A minibinder for a core-binding domain, one step at a time

The target is a core-binding (CB) domain-containing protein from Streptosporangiales: MPGGPSGHSSRRTFQPRDVLGRLELRSVVTSIDTRRDPLTKILVGTYEGSIYEEGDGYTGALSLGFGPDGKRKRLKRKGRTKAEVKSKLKEAVEELDKGVKTDRNYYVRDAVEDWLAAFAKTGKSSNTNEVYRSLADHQLIPFIGRTRLKKLTADDVETWLNGRAERLTSSSLGIVHSILKRSIRRAARHDRIGRNVAELVNTPDGKPCASPRSVET

The starting design is a minibinder of 89 residues: MMRFDWSDFKDFDDLIRYVKNELVEFMREKGVSEGVAWVRLRGKVYKFTLERLSNGLYMLEIEEYEDLNADEDEDPNVVEIFMSPASSQ

Structure prediction before any mutation:
């Protein structure tokens, strides 16, 4: 039987008073103001954008990041309905990915960010969260964060860890390796990848004593 | 129904990531390719629609509405999240 001697498993969803004051899905759906078109944010793969009314129809715009000239690039599609615009945006992103397989545009940084967000909600101390965030931001993401998760190899992880071993104590190195392992394990639970290559690599020994540390910003 | 304090989230983008991830789990559990989450926060209702595409990518749509039944006495930090399959509401 799950749970301890108390009913901790019921705290999030059904408090004793939920039966009397609980909101129902129907109540929420009927409480919205539909007299105006809503602001519509959209994400397709990793691209963010919006859909808005323009003229007799709708325009969808996605941010593509920056081009080589440093200017923001955008992609726009028009249609008579939101559904038509959504379809055109999906097709455009598929062409950008050129035969994209499942989760191809999911990067290591995305897995780490998703895990950190979930970890922060577990009620662990703020000091622990700050340490994990700092190590992720300075020792993980700058080095392997832009690698597509499905293309990350055990060799990539080993090379990264060996490079970090020249700068980090064994304790910090173990923590940053654990962050990667947990991030990929969470991503696997969400069907983004089938194998956790970070678990295939042993953590090497880090620095045995304090040494001058280069700034990694 | 899920209930949180707003302080559980770093910012609205953090909330978006959380809801998307929970919708992915919900849709997998229900065996559907499209799901809806309704989020109440600070007098607004956000409708999240998540669709898994045939190529494995996701499309997320977020629509912001005013909450006509918002109570002035409601705790402004309460976040409530409801999920359902898109075709069986």
């Amino acid at each position: 039987m799950p749970g301890g001697p108390s009913g901790h498993s019921s705290r999030r969803t059904f408090q004793p008073r939920d039966v009397l004051g609980r909101l129902e899905l129907r109540s929420v759906v009927t409480s919205i103001d539909t007299r105006r078109d809503p602001l519509t944010k959209i994400l397709v793969g990793t691209y963010e954008g919006s859909i808005y009314e323009e003229g007799d129809g709708y325009t969808g715009a996605l941010s593509l990041g920056f081009g080589p000239d440093g200017k923001r690039k955008r992609l726009k599609r028009k249609g008579r309905t939101k559904a038509e615009v959504k379809s055109k945006l999906k097709e455009a992103v598929e062409e950008l990915d050129k035969g994209v397989k499942t989760d191809r545009n999911y990067y290591v940084r995305d897995a780490v960010e998703d895990w950190l967000a979930a970890f922060a909600k577990t009620g662990k101390s703020s000091n622990t969260n700050e340490v994990y965030r700092s190590l992720a931001d300075h020792q993980l993401i700058p080095f392997i964060g832009r690698t597509r998760l499905k293309k990350l190899t055990a060799d990539d992880v080993e090379t990264w860890l060996n490079g970090r071993a020249e700068r980090l104590t064994s304790s910090s190195l173990g923590i940053v390796h654990s962050i990667l392992k947990r991030s990929i394990r969470r991503a696997a639970r969400h069907d983004r990848i089938g194998r956790n290559v970070a678990e295939l690599v042993n953590t090497p020994d880090g620095k045995p004593c304090a040494s001058p540390r280069s700034v990694e910003t | 129904m899920m209930r949180f304090d707003w302080s559980d989230f770093k910012d609205f983008d953090d909330l978006i990531r959380y809801v998307k991830n929970e919708l992915v789990e919900f849709m997998r559990e229900k065996g559907v390719s499209e799901g809806v989450a309704w989020v109440r926060l600070r007098g607004k209702v956000y409708k999240f629609t998540l669709e898994r595409l045939s190529n494995g990518l996701y499309m997320l749509e977020i629509e912001e509405y005013e909450d006509l039944n918002a109570d002035e006495d409601e705790d402004p930090n309460v976040v409530e999240i409801f999920m359902s399959p898109a075709s069986s509401q």

The binder lays the edge of its fourth strand against the target's strand around Lys41 and Leu43, pairing with it through backbone hydrogen bonds. To one side, the target offers a greasy helical patch of Leu25, Val28 and Val29, extended by Ile32. To the other, a target helix presents the positively charged Lys82, Lys86 and Lys90, followed by the acidic Glu94 and Asp97.

Every structure and binding effect described here is a computed prediction, not a measurement. At each step a script makes swaps in the binder, and the variant is compared with the reference, the best design so far. The starting design is the first reference.

What happens with Glu61Asp and Glu63Arg? Predicted binding is much weaker, and the reference stays. In the reference, the binder's Glu61 forms salt bridges with the target's Lys82 and Lys86, and its Glu63 also pairs with Lys82. The variant has no reliable placement, so its contacts cannot be read. Aspartate shortens one acid's reach and arginine brings positive charge toward the lysines, so either swap could be responsible.

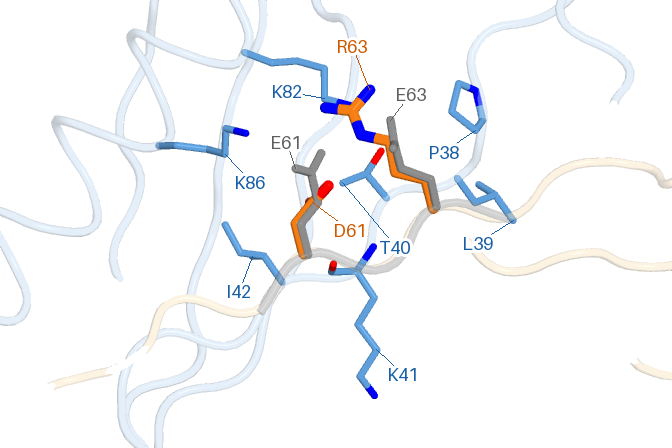
Glu61Asp and Glu63Arg overlaid near the target's Thr40, Lys82 and Lys86, with old side chains gray, new ones orange and target residues blue. Throughout, dashed lines are the polar contacts of just the one model drawn; a bond that most other predictions lack is treated as absent in the text.

How do Phe9Tyr, Leu60Phe and Glu63Tyr fare? The variant is inferior by the score and is set aside. It docks differently: the binder's Leu60 had paired backbones with the target's Leu43, whereas Phe60 only grazes Val28 and Val29. Binder Tyr63 rests against target Lys41, without the salt bridge that glutamate made to Lys82. Position 9 has no lasting contact in either form. Losing both strand pairing and a charge pair plausibly explains the decline.

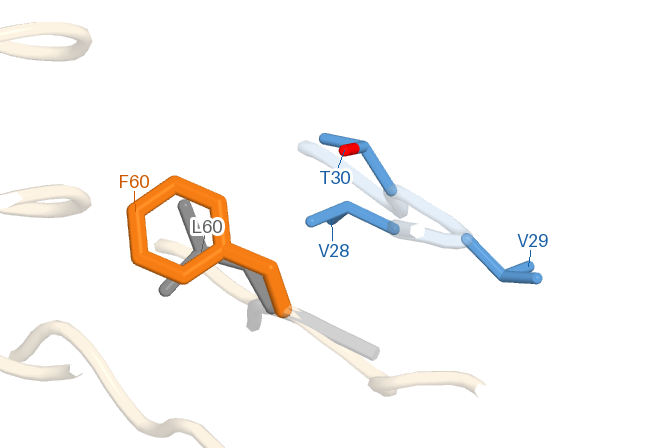
Leu60Phe near the target's Val28, Val29 and Thr30, with the old binder laid onto the variant's pose.

What comes of Leu53Asp with Glu64Leu? The modelled interaction gets weaker, so neither swap is kept. The binder's Leu53 had leaned on the target's Lys90. In the variant's different pose, Asp53 lies close to the target's Glu94, where like charges would repel. Binder Leu64 also lacks the backbone hydrogen bond that Glu64 made to target Leu39. Leucine can make that same bond, so its absence probably reflects the changed docking.

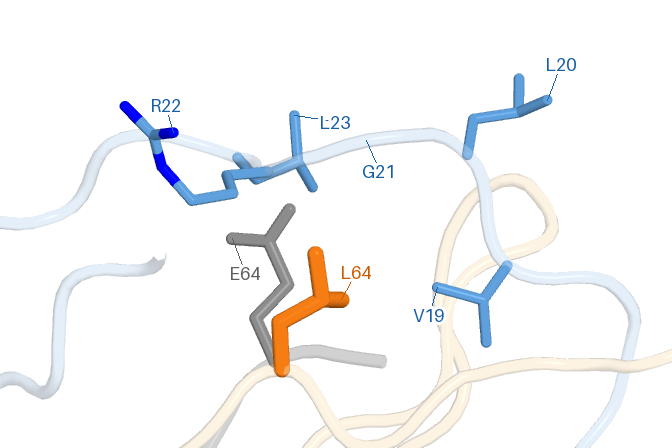
Glu64Leu near the target's Val19 to Leu23, with the old binder laid onto the variant's pose.

And Leu53Met together with Ser54Pro? Predicted binding is stronger, and this variant becomes the reference. Where the binder's Leu53 touched the target's Lys90, the longer Met53 also reaches Val44 and Glu94. Binder Pro54 brushes Glu94, while the serine had no steady partner. Elsewhere, binder Glu64 gains packing on target Leu39, and binder Phe4 loses it on target Arg12. Wider packing or a loop stiffened by proline may help, but their shares cannot be separated.

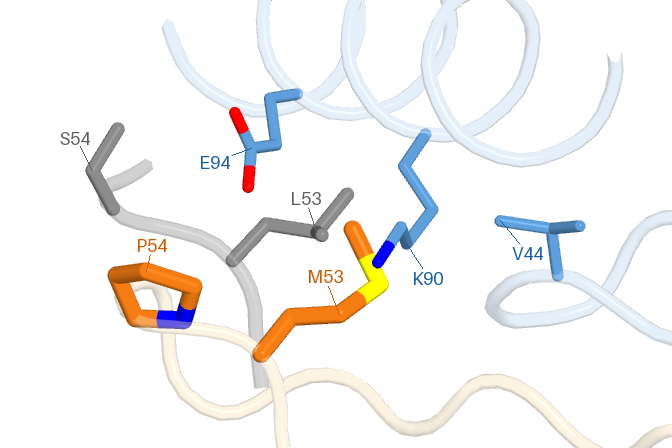
Leu53Met and Ser54Pro beside the target's Val44, Lys90 and Glu94.

What do Glu25Leu, Lys30Arg and Glu51Trp do? The modelled interaction gets far weaker, with no dependable pose, and the reference is unchanged. Binder positions 25 and 30 sit in the first helix and had no steady contact with the target. The binder's Glu51, on the third strand, had a salt bridge to the target's Lys90. Replacing that acid with a bulky neutral ring is the likeliest cause, although the helix swaps could affect the binder's own fold.

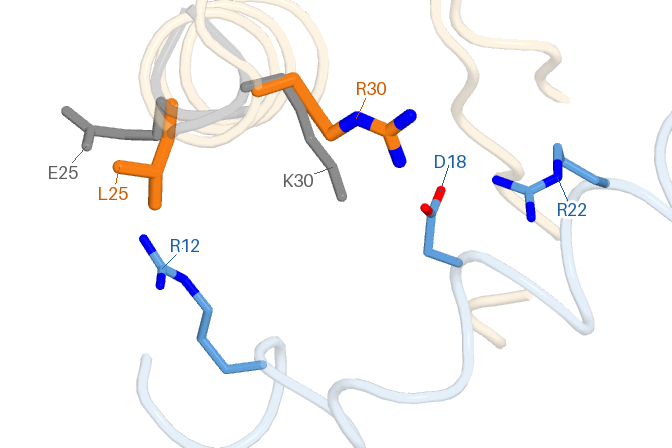
Glu25Leu and Lys30Arg laid onto the reference's pose, near the target's Arg12, Asp18 and Arg22.

How does the combination of Asn55Ser, Met59Phe and Leu60Val turn out? It is superior by the score, and all three swaps carry forward. The binder's Met59 lay against the target's Val44, Lys86 and Lys90; Phe59 keeps these and adds Ile42 and Leu89. The ring seems to fill the hollow between the target's strand and helix more fully, with the lysines' carbon stems as walls.

In the binder's loop, Asn55 had hydrogen bonds to the target's Asp97 and Lys101, whereas Ser55 bonds to Glu94 and rests on Asp97. Binder Val60, a residue well suited to strands, preserves the pairing with target Leu43. A backbone bond from binder Tyr58 to target Gly45 disappears, yet the set gains overall, with no single swap isolated as the reason.

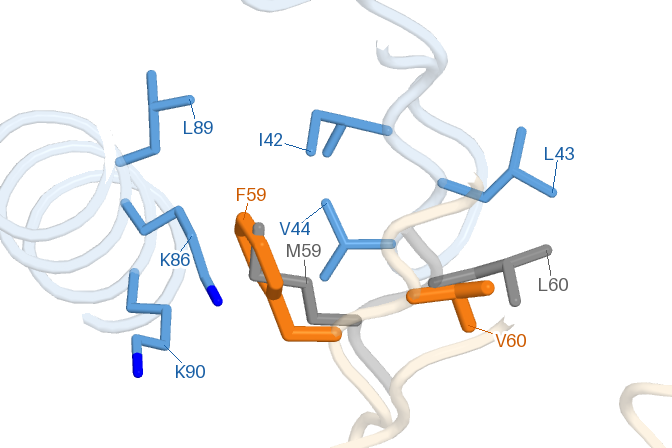
Met59Phe and Leu60Val among the target's Ile42, Leu43, Val44, Lys86, Leu89 and Lys90.

What is the effect of Phe4Tyr and Glu22Tyr? Predicted binding is about the same, and the reference remains. In the current reference the binder's Phe4 touches the target's Arg12 and Phe14, while Tyr4 has no steady contact. Binder position 22, in the helix, has none before or after. This suggests that packing against the target's N-terminal stretch contributes little.

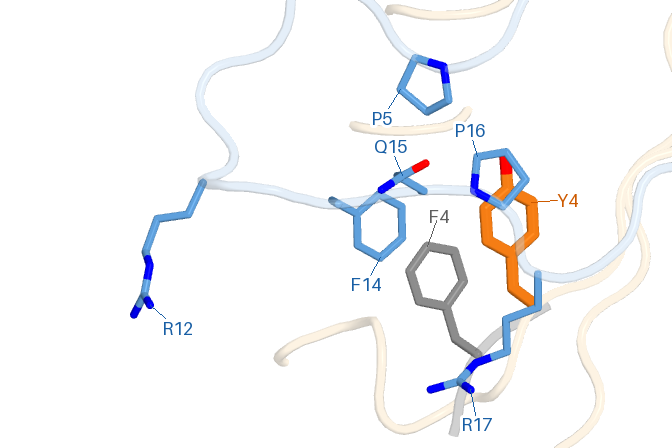
Phe4Tyr near the target's Arg12, Phe14 and Arg17.

Where do Trp38Arg and Glu61Lys lead? The variant is far inferior by the score and is dropped. The binder's Trp38 had covered the target's Leu25, Val28, Val29 and Ile32. In a different pose, Arg38 instead forms a salt bridge with target Glu48. Binder Lys61 finds no stable partner, where glutamate had paired with target Lys82 and Lys86. Both swaps look mismatched, one putting charge on a greasy patch and the other setting lysine against lysines.

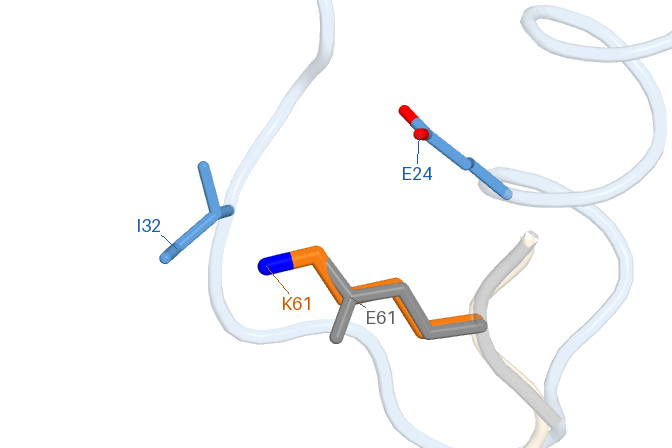
Glu61Lys with the target's Glu24 and Ile32, the old binder laid onto the variant's pose.

What about Asp8Glu and Asp67Phe? Predicted binding is much weaker, so the reference holds. Binder position 8 has no steady contact either way. In the loop after the fourth strand, the binder's Asp67 gave a hydrogen bond to the target's Ser31, and Phe67 merely leans on that serine. The pose shifts, separating binder Arg40 from target Val28, Pro54 from target Glu94, and Phe59 from target Leu89. The ring's bulk may push the binder aside, but the contacts do not clearly explain so large a drop.

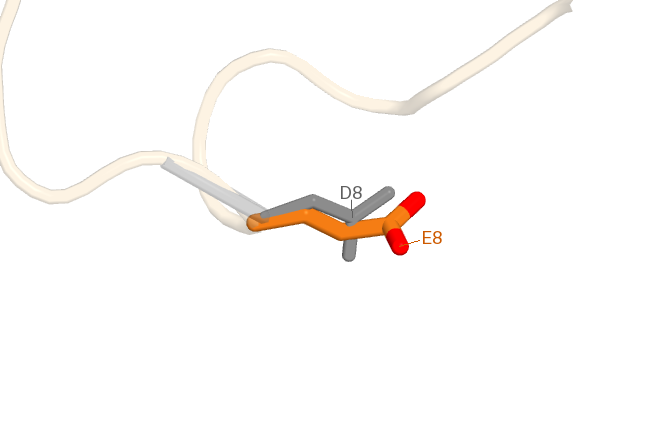
Asp8Glu with the old binder laid onto the variant's pose and no target residue close enough to draw.

How does the design respond to Phe9Tyr, Phe59Trp and Ile62Asn? The modelled interaction gets much weaker and no trustworthy pose emerges, so the swaps are discarded. Tryptophan may be too large for the hollow that the binder's Phe59 occupies beside the target's Ile42 and Leu89. Binder Ile62 had paired backbones with target Lys41, and asparagine is less inclined to form a strand. Position 9 had no steady contact to lose.

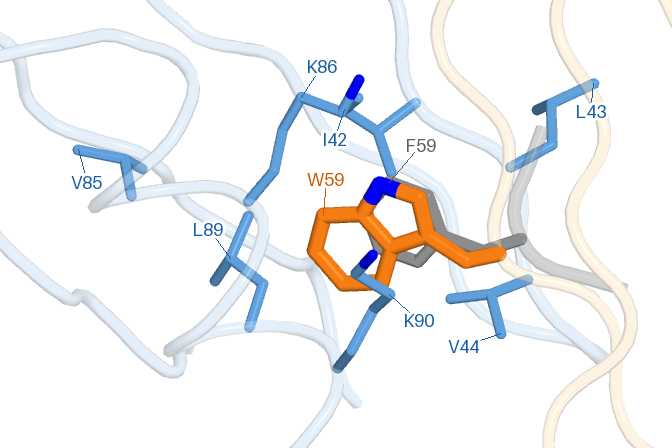
Phe59Trp laid onto the reference's pose, among the target's Ile42, Val44, Val85, Leu89 and Lys90.

What follows from Met53Leu and Asp67Ile? The modelled interaction gets stronger, making this the new reference. The binder's restored Leu53 keeps the target's Lys90 and Glu94 but gives up methionine's contact with Val93. Binder Ile67 only skims target Ser31, without aspartate's hydrogen bond, and binder Asn69 loses touch with that serine too. These contacts do not explain the gain. They do suggest that neither methionine at 53 nor the hydrogen bond from 67 is essential.

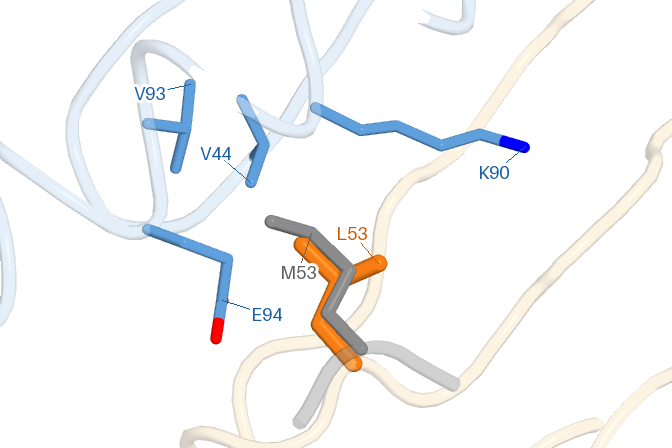
Met53Leu beside the target's Val44, Lys90, Val93 and Glu94.

What happens when Asp5Asn accompanies Glu61Asp? By the score the variant is far inferior, and it is not kept. It cannot be placed with confidence. The binder's Asp5 had no steady contact, while its Glu61 packed on the target's Thr40, Ile42 and Lys86 and paired with Lys82 and Lys86. Aspartate keeps the charge but is a carbon shorter. Both variants carrying it fare badly, suggesting that reach matters here, though neither tests it alone.

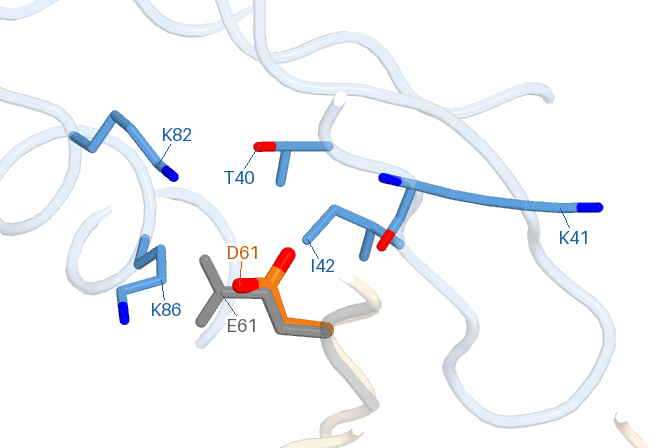
Glu61Asp laid onto the reference's pose, near the target's Thr40, Ile42, Lys82 and Lys86.

How do Trp38Tyr and Tyr65Asp work out? Predicted binding is weaker, and the reference stands. The binder's Trp38 had covered the greasy patch, and its Tyr65 lay on the target's Ile32 and Pro38. Neither replacement holds a steady contact. As the pose shifts, binder Val45 leaves target Val28 and Ile32, and binder Glu63 leaves target Pro38, though binder Ile62 gains packing on target Lys41. A smaller ring and a short acid probably cover this nonpolar surface too poorly.

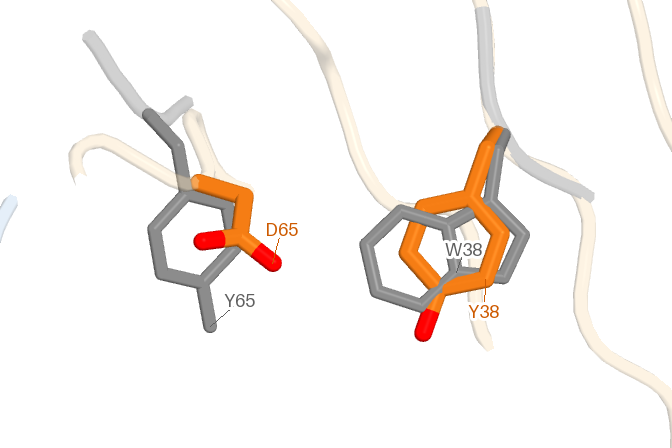
Trp38Tyr and Tyr65Asp with the old binder laid onto the variant's pose and no target residue within drawing range.

What do Arg3Glu and Ser55Leu bring? The modelled interaction gets far weaker, leaving no credible pose, and both swaps are dropped. The binder's Arg3 only grazed the target's Arg11, but its Ser55 was hydrogen bonded to the target's Glu94 and rested on Asp97. Leucine has no hydroxyl and adds greasy bulk beside these acids, which makes it the more likely cause.

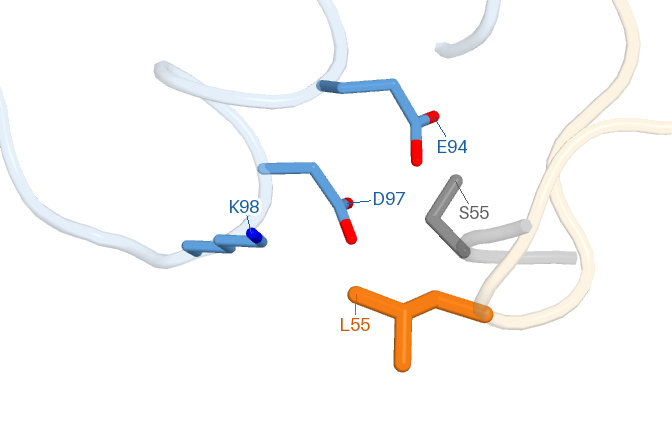
Ser55Leu laid onto the reference's pose, near the target's Glu94, Asp97 and Lys98.

What is the result of Tyr18Lys, Glu51Arg and Phe59Trp? Predicted binding is much weaker, again without a reliable placement, and the reference stays. The binder's Tyr18 had no steady contact. Its Glu51 paired with the target's Lys90, which arginine would repel, and Trp59 may again overfill the neighbouring hollow. Each position has now changed in two badly scoring variants, but always alongside other swaps.

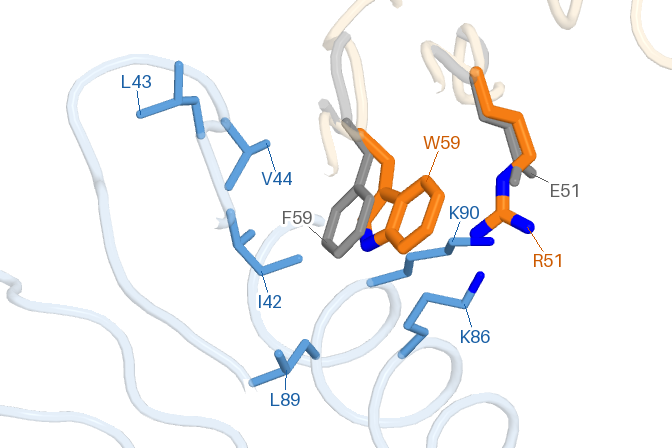
Phe59Trp and Glu51Arg laid onto the reference's pose, near the target's Ile42, Val44, Leu89 and Lys90.

How do Phe59Tyr and Glu63Asn compare? They are inferior by the score and are not adopted. The binder's Tyr59 touches the target's Ile42, Lys86 and Lys90 but lacks phenylalanine's contacts with Val44 and Leu89, perhaps because its hydroxyl suits the nonpolar hollow poorly. Binder Asn63 stays on target Pro38 and hydrogen bonds to Thr40, but has no salt bridge to Lys82. Binder Glu61 also loses its bridge to that lysine, so both packing and charge pairing appear to suffer.

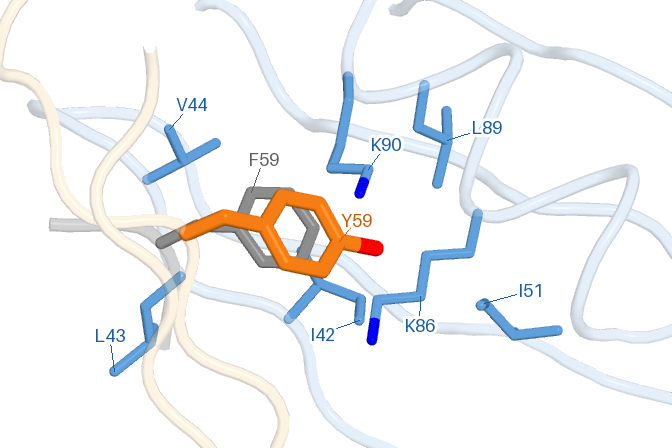
Phe59Tyr among the target's Ile42, Val44, Lys86, Leu89 and Lys90.

The best design overall is the reference reached with Met53Leu and Asp67Ile. It differs from the start by Ser54Pro, Asn55Ser, Met59Phe, Leu60Val and Asp67Ile. Its predicted binding is much stronger than the starting design's, and its interface is modelled with confidence.

Its sequence is: MMRFDWSDFKDFDDLIRYVKNELVEFMREKGVSEGVAWVRLRGKVYKFTLERLPSGLYFVEIEEYEILNADEDEDPNVVEIFMSPASSQ

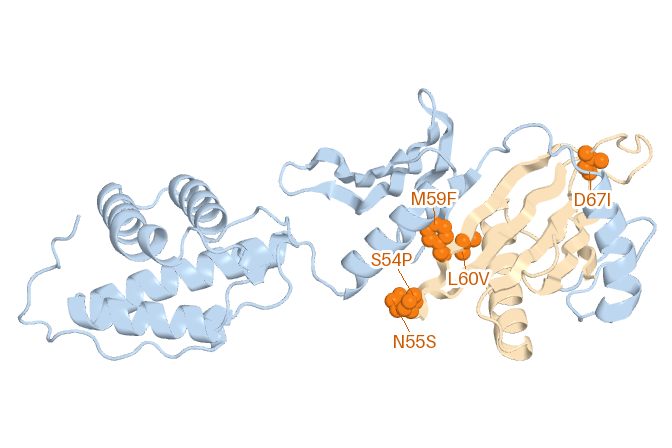
The whole final complex, with the target pale blue, the binder pale orange and the side chains that differ from the start as orange spheres.

The predictions favor a binder whose strand pairs, through positions 60, 62 and 64, with the target's Leu43, Lys41 and Leu39, and whose positions 66 and 68 continue the backbone bonding to the target's Asp33 and Ser31. They favor glutamates at binder positions 51, 61 and 63, facing the target's Lys90, Lys86 and Lys82. Nonpolar packing comes from the binder's Phe59 in the hollow by target Ile42, Val44 and Leu89, and from its Trp38, Val45, Tyr65 and Phe82 across the surface from target Leu25 to Pro38. Near the target's Glu94, the preferred designs have a nonpolar residue at binder position 53, proline at 54 and a small hydrogen-bonding serine at 55.

Because the swaps came in groups, the cautions are inferences. The predictions argue against positive charge facing the target's lysines, a shortened acid at binder position 61, an acid at 53 and greasy bulk at 55. They also disfavor rings larger than phenylalanine at 59, phenylalanine at 60 or 67, and smaller or charged replacements for the aromatics at 38 and 65.